# A nanobody against a helical face of an EthD family reductase

The surface covered by this nanobody was made of two helical stretches of an EthD family reductase from Agromyces. It offered a patch of leucines, interspersed with threonines and accompanied by a few charged side chains.

Target sequence: MDEVKLSLIIEVPARPVEFESAFPALLDLAGTMPGLLRIETARIFPCRDGSPSPVHRTLDLYFDSYRTASRATDTPLAKTFFDGLTGAGGRFTRLLGHVETHATACAVPSGMQWPAREAALAGQAA

Starting nanobody sequence: EVQLVESGGGLVQAGGSLRLSCVASGITLSGEILAWYRQPPGNERDWVATIFKGITSYADSVKGRFTVSRDNAKNTLYLQMNSLEPEDTATYYCWDYQSAIWGQGTLVTVSS

Structure prediction before any mutation:
């Protein structure tokens, strides 16, 4: 499966509360794009050093191919979505990318031992 | 039965204004994604404007001259057309994306 995603990196708007009140309708509209597989969005935390993040949200729209994504974004509905995002005060970077998935191990393998200090940090206090 | 009925078309001089109406029956327009399309004589239907809740969008050729709006109490979609040009001559249709229903169309003729 050669999934493709359209990623929107949405900068902090001048009026974040107003942007957020409009955002559910924007998600509903994005959901009507033809061939869309799923949507993921994230509200971005402030930087850990206390500085503000320049990014307010990410929004990822998933499609099964480059052609599907390209066709979906060239529609009046897509234009309405992008115009709505801008009209709500959103400035964004638009990226189209090939999705690559890496499977990772989530559990400690059988026979693996953690030194006591490392086990305590991972929540495996022995 | 779901129906969309356009009205307000007619003959107008270039530079003039018209307001088109699209009255719905059998559905409530407030939650629908609604659009205006137009079909110039001898051509395919072209997208004009879309409205969904508070979101509006326009084709480049009409932006700044046309305004789409909705009156939920009257269950009616509007298209306010200002600064009309001869190139705006077409049959105008309203469209509901969710029900996939067209109206019958209303003819707008803009003379030089």
């Amino acid at each position: 499966m050669d999934e493709v995603k359209l990623s929107l990196i949405i900068e902090v708007p001048a009026r974040p509360v107003e942007f957020e009140s409009a955002f559910p309708a924007l998600l509903d509209l994005a959901g009507t794009m033809p061939g869309l597989l799923r949507i993921e969005t994230a509200r971005i935390f402030p930087c850990r050093d206390g500085s503000p993040s320049p990014v307010h949200r990410t929004l990822d729209l998933y499609f099964d191919s480059y052609r599907t994504a390209s066709r979906a974004t060239d529609t009046p509905l897509a234009k309405t979505f992008f115009d709505g995002l801008t009209g709500a005060g959103g400035r964004f970077t638009r990226l189209l990318g090939h999705v690559e998935t890496h499977a990772t191990a989530c559990a400690v393998p059988s026979g693996m031992q953690w030194p006591a200090r490392e086990a305590a940090l991972a929540g495996q206090a022995a | 039965e779901v129906q969309l009925v356009e009205s307000g078309g007619g003959l107008v001089q270039a530079g003039g204004s018209l307001r088109l109406s699209c009255v719905a029956s059998g559905i409530t327009l407030s939650g629908e994604i609604l659009a205006w399309y137009r079909q110039p004589p001898g051509n395919e239907r072209d997208w004009v404007a879309t409205i969904f809740k508070g979101i509006t969008s326009y084709a480049d050729s009409v932006k700044g001259r046309f305004t789409v709006s909705r009156d939920n109490a009257k269950n009616t979609l509007y298209l306010q057309m200002n600064s009309l040009e001869p190139e705006d001559t077409a049959t105008y249709y309203c469209w509901d994306y969710q029900s996939a229903i067209w109206g019958q169309g209303t003819l707008v003729t803009v003379s030089s």

Numbering ran sequentially along each chain and followed no antibody scheme. One target stretch contributed A25, L26, D28, L29 and T32, and the other P76, L77, K79, T80, D83 and G84. The nanobody met them mainly through CDR2, with help from CDR1, CDR3 and a framework tryptophan.

Every structure here was computed, and every verdict on binding was a prediction from the modelled interface, with nothing measured. Each variant carried one mutation and was compared with the parent sequence, meaning the best design up to that point.

## 1. I33->R

In the binder's CDR1, I33 rested against target residues L29, T32 and L77. With arginine in its place, the variant ranked worse than the parent sequence. R33 reached the same residues, but binder I55 lost contact with target T80. A charged group was probably a poor match for a site flanked by leucines.

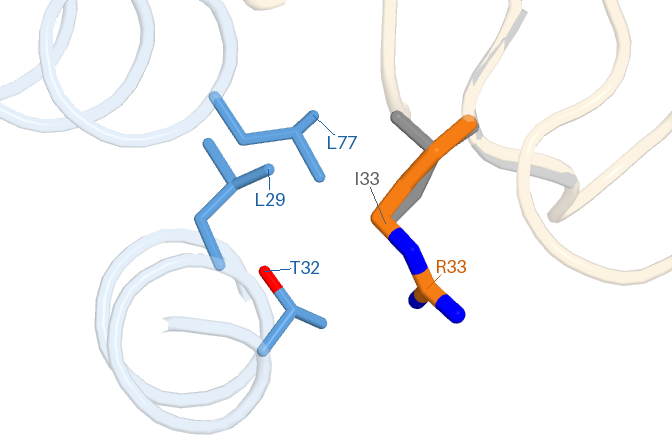
I33->R is shown with the old side chain in gray, the new one in orange, and target L29, T32 and L77 in blue. The close-ups each come from a single predicted structure, whose polar contacts are dashed; the discussion ignores those that don't recur across predictions.

## 2. S57->H

Binder S57, in CDR2, lay against target T80 and D83 and formed a hydrogen bond to D83. Changing it to histidine greatly reduced predicted binding. The variant could not be placed reliably on the target, so its contacts were unknown. The ring may have been too bulky for a spot where a small hydroxyl met the aspartate.

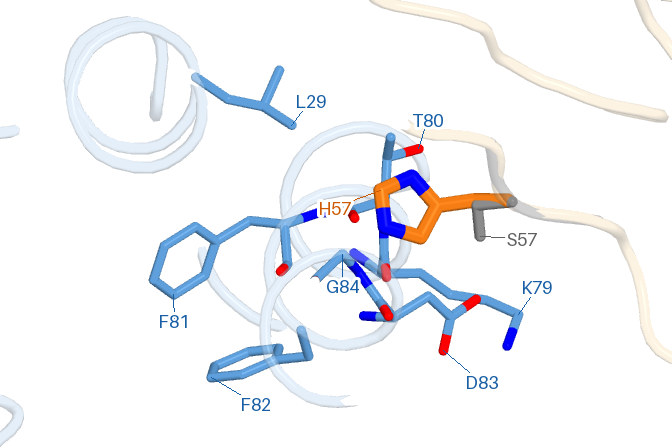
S57->H is laid onto the parent's pose, near target residues including T80, D83 and G84.

## 3. F52->N

Asparagine replaced the binder's F52, a CDR2 residue whose ring covered target A25, D28 and L29. The result was a far poorer predicted binder, with no dependable model of the complex. A short polar amide presumably could not substitute for a broad ring lying on the helix.

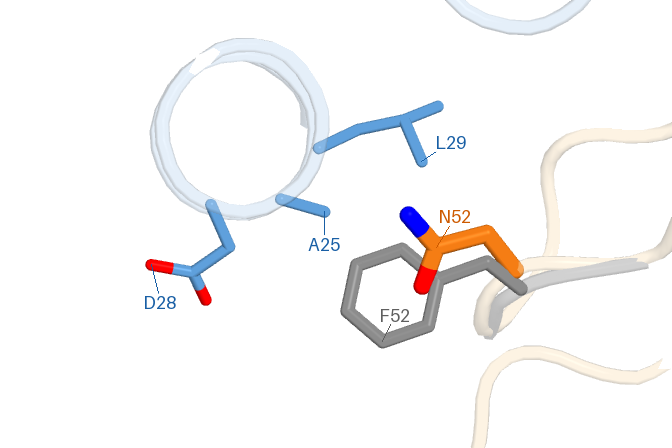
F52->N is overlaid on the parent's pose beside target A25, D28 and L29.

## 4. I55->P

Also in CDR2, binder I55 nestled among target A25, L26, L29 and T80. When it became proline, the modelled interaction got much weaker, and no convincing bound arrangement emerged. Proline restricts the backbone and has less reach than isoleucine, so it may have both distorted the loop and uncovered the leucines.

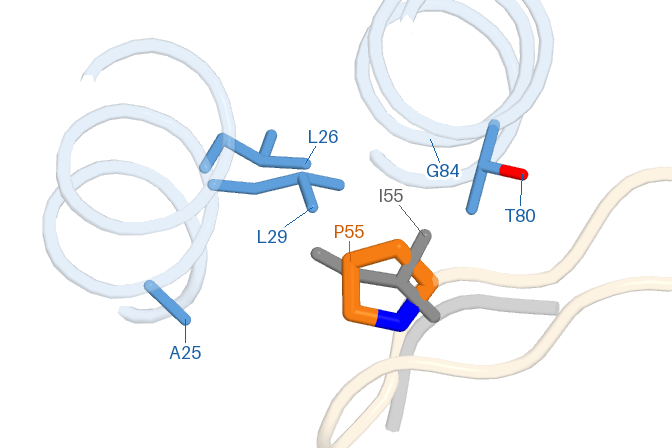
I55->P appears with target A25, L26, L29, T80 and G84.

## 5. I33->S

This mutation put serine in place of binder I33, the CDR1 contact for target L29, T32 and L77. The variant scored far below the parent sequence. S33 only grazed those residues, and binder F52 lost its contact with target A25. Since arginine had kept the local contacts and cost less, filling this space seemed important, preferably with a nonpolar side chain.

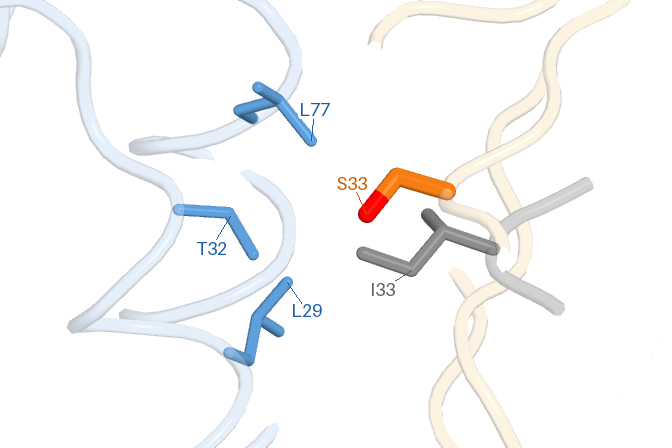
I33->S is shown beside target L29, T32 and L77.

## 6. Y58->H

The binder's Y58, in CDR2, only brushed target K79 and D83. Histidine there left predicted binding essentially unchanged, and the mutation was not carried forward. H58 was just as peripheral, which likely explained the tolerance. A salt bridge appeared between binder D60 and target K79, without evident net benefit.

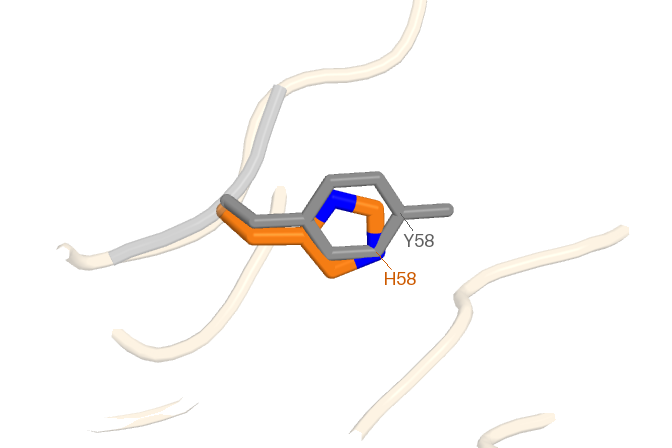
Y58->H is shown with no target residue close enough to be drawn.

## 7. F52->V

Valine was substituted for binder F52, the ring lying over target A25, D28 and L29. This variant ranked far worse, and its position on the target was uncertain. Hydrophobic character alone was apparently not enough, perhaps because a short, branched side chain could not span the same surface.

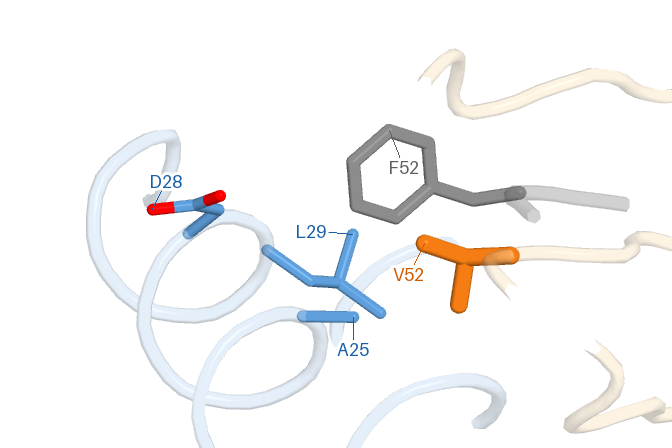
F52->V appears alongside target A25, D28 and L29.

## 8. K53->I

Binder K53, in CDR2, formed a salt bridge with target D28. Exchanging it for isoleucine gave a poorer predicted binder. The bridge was gone, and I53 made only glancing contact with target A25. Elsewhere, binder T50 gained a hydrogen bond to target T80 and binder Y97 reached target T32, while binder F52 lost contact with A25. The gains probably failed to make up for the missing charge pair.

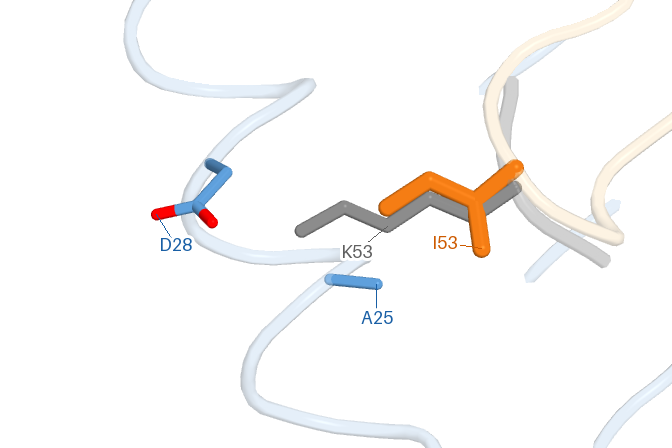
K53->I is shown with target A25 and D28.

## 9. E32->Q

In CDR1, binder E32 had no lasting contact with the target. Replacing it with glutamine improved predicted binding, and this variant became the parent sequence. Q32 had no steady partner either, so the contacts did not explain the gain. One possibility was that removing a negative charge eased the approach to a surface bearing aspartates.

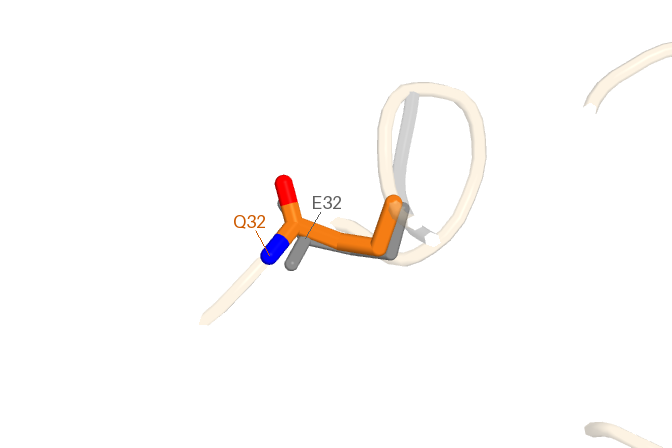
E32->Q is shown without target residues, as none is near enough to be drawn.

## 10. F52->Y

With Q32 in place, tyrosine replaced binder F52, adding a hydroxyl to the ring that covered target A25, D28 and L29. The modelled interaction got stronger, and the mutation was kept. Y52 preserved those contacts and added a hydrogen bond to D28, although binder I55 lost contact with target T80. The benefit likely came from engaging the aspartate while retaining the aromatic surface.

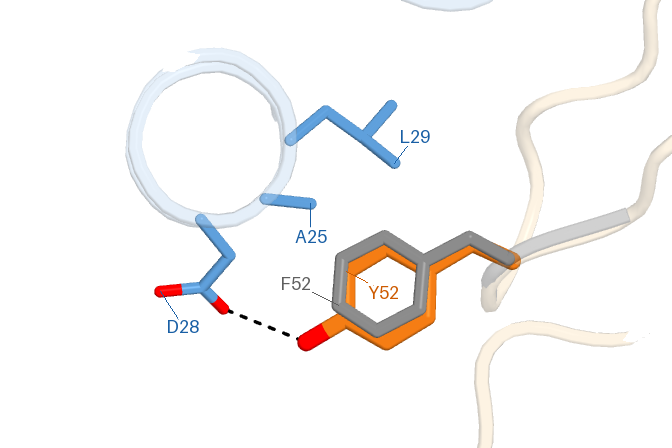
F52->Y appears with target A25, D28 and L29.

## 11. Y52->L

Binder Y52, which lay on target A25, D28 and L29 and hydrogen-bonded to D28, was next changed to leucine. Predicted binding was sharply reduced. L52 still met A25 and L29 but lost both the packing and the hydrogen bond with D28, while binder I33 picked up a contact with target T32. Together with asparagine and valine, leucine suggested that this site needed the reach and flat face of an aromatic ring.

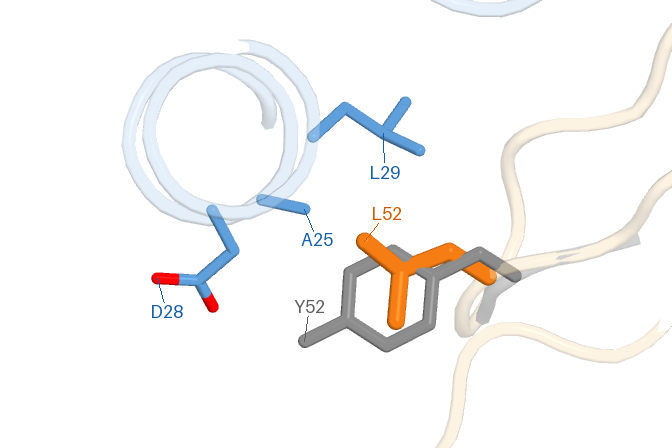
Y52->L is shown against target A25, D28 and L29.

## 12. Y97->H

In CDR3, binder Y97 leaned on target L77. The histidine variant scored above the parent sequence, so H97 was carried forward with Q32 and Y52. It touched target T32 as well as L77. The smaller ring may have fitted more comfortably between the two helical stretches.

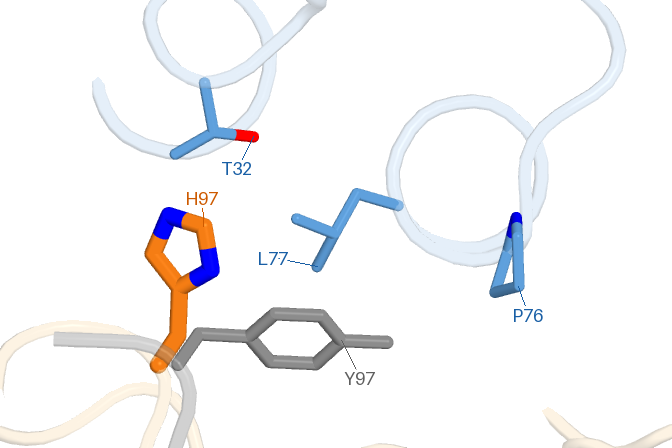
Y97->H appears near target T32, P76 and L77.

## 13. S57->R

Arginine took the place of binder S57, which sat against target T80 and D83 and hydrogen-bonded to the latter. The variant was a much poorer predicted binder and yielded no trustworthy placement. Although arginine could in principle pair with D83, it probably lacked room so close to the helix, as suspected for histidine.

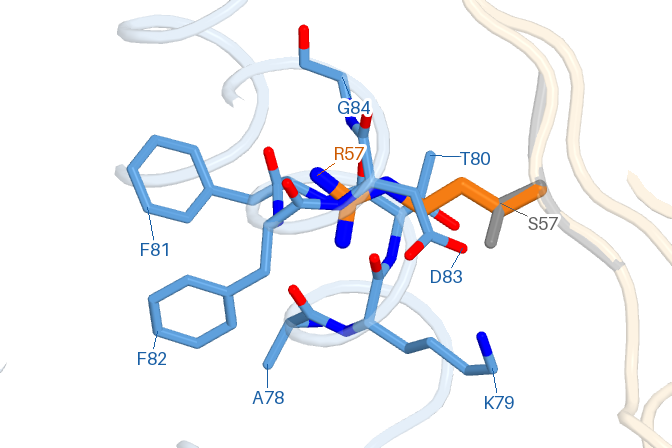
S57->R is laid onto the parent's pose, with target residues including K79, T80, D83 and G84.

## 14. I55->L

Binder I55, now touching target A25, L26 and L29, was changed to its isomer leucine. The modelled interaction got weaker. L55 met the same residues, and binder D60 gained a salt bridge to target K79, so the contacts offered no clear explanation. Isoleucine's branch next to the backbone may have suited the loop or the patch better.

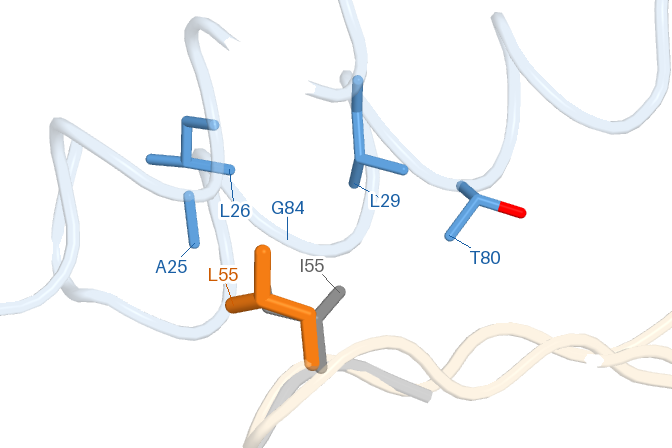
I55->L is shown among target A25, L26, L29, T80 and G84.

## 15. Y58->F

This mutation removed the hydroxyl from binder Y58, which skimmed target K79 and D83. The variant ranked about level with the parent sequence, and tyrosine was retained. F58 remained at the fringe. As with histidine, the result suggested that this side chain contributed little directly to the interface.

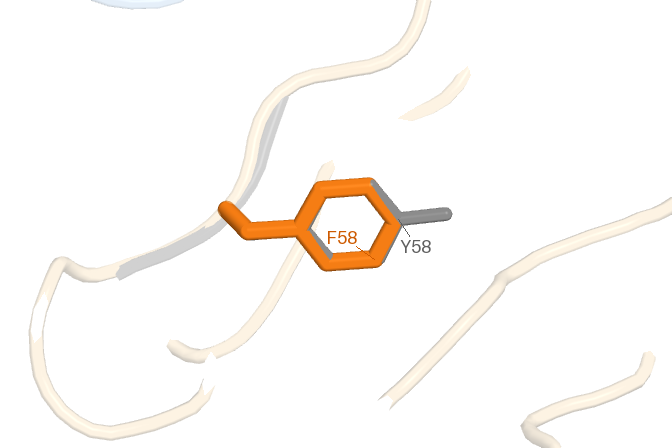
Y58->F appears with no target residue within drawing distance.

## 16. S57->P

Proline was introduced at binder S57, the neighbour of target T80 and hydrogen-bond partner of D83. It scored far below the parent sequence, and the complex could not be modelled with confidence. Proline lacked the hydroxyl and may also have strained the backbone. All three replacements pointed toward a need for serine's compact hydrogen-bond donor.

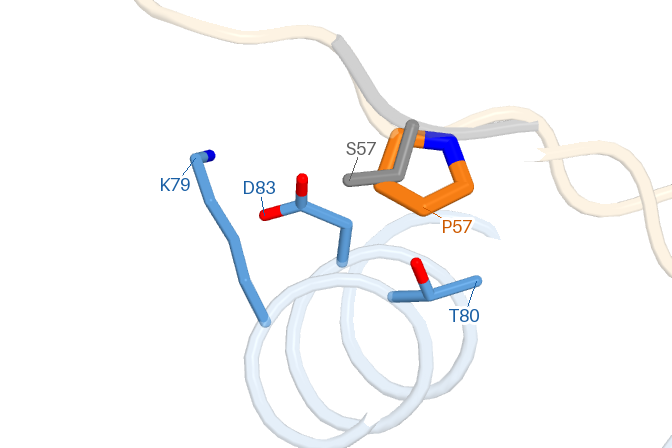
S57->P is shown beside target K79, T80 and D83.

## 17. H97->A

Binder H97, the CDR3 contact for target T32 and L77, was changed to alanine. Predicted binding was reduced, and histidine stayed. A97 had no persistent contact with the target, though binder T50 gained a hydrogen bond to target T80. A methyl group was presumably too short to reach the surface that either ring had touched.

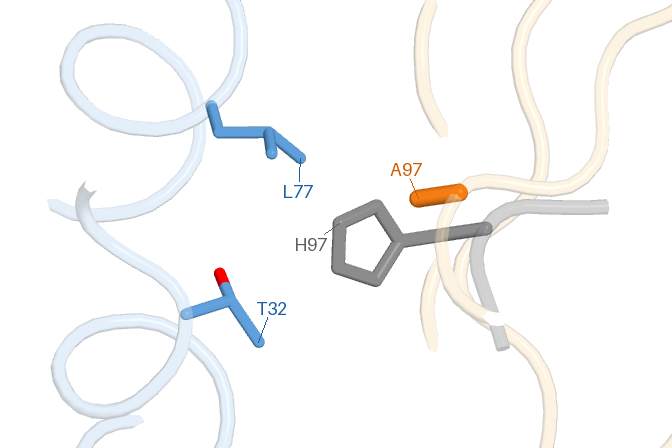
H97->A appears with target T32 and L77.

## The final design and what the predictions favored

The best design overall was variant 12, which combined E32->Q, F52->Y and Y97->H. It was a far better predicted binder than the starting nanobody, and its interface was modelled with confidence.

Final nanobody sequence: EVQLVESGGGLVQAGGSLRLSCVASGITLSGQILAWYRQPPGNERDWVATIYKGITSYADSVKGRFTVSRDNAKNTLYLQMNSLEPEDTATYYCWDHQSAIWGQGTLVTVSS

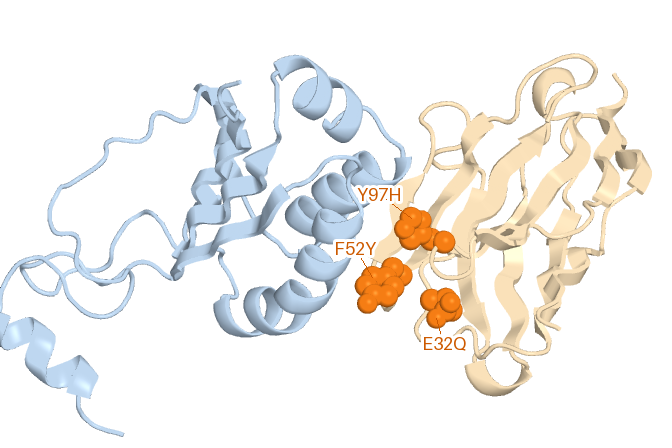
The final complex is shown with the target in pale blue, the binder in pale orange, and the mutated side chains Q32, Y52 and H97 as orange spheres.

CDR2 carried most of the interface. The predictions favored an aromatic ring at binder position 52, best of all a tyrosine that covered target A25 and L29 while hydrogen-bonding to D28. They also favored a positive charge at 53 to pair with that aspartate, isoleucine at 55 against target A25, L26 and L29, and a small serine at 57 to meet target T80 and D83.

Outside that loop, the preferences were for nonpolar bulk at binder position 33, resting on target L29, and a compact ring at 97, spanning target T32 and L77. Neutral glutamine was preferred to glutamate at binder position 32, for reasons the contacts left open. Binder W47 lay on target P76 and K79, and binder T50 on target T80, but neither was varied. Binder position 58 accepted both alternative rings.

The changes to avoid, on these predictions, were losing the ring at 52 or the charge at 53, shrinking 33 or 97, putting arginine at 33 or a bulky residue at 57, and introducing proline at 55 or 57. Even leucine for isoleucine at 55 carried a predicted cost, suggesting that this helical face wanted the shape of a side chain matched as well as its chemistry.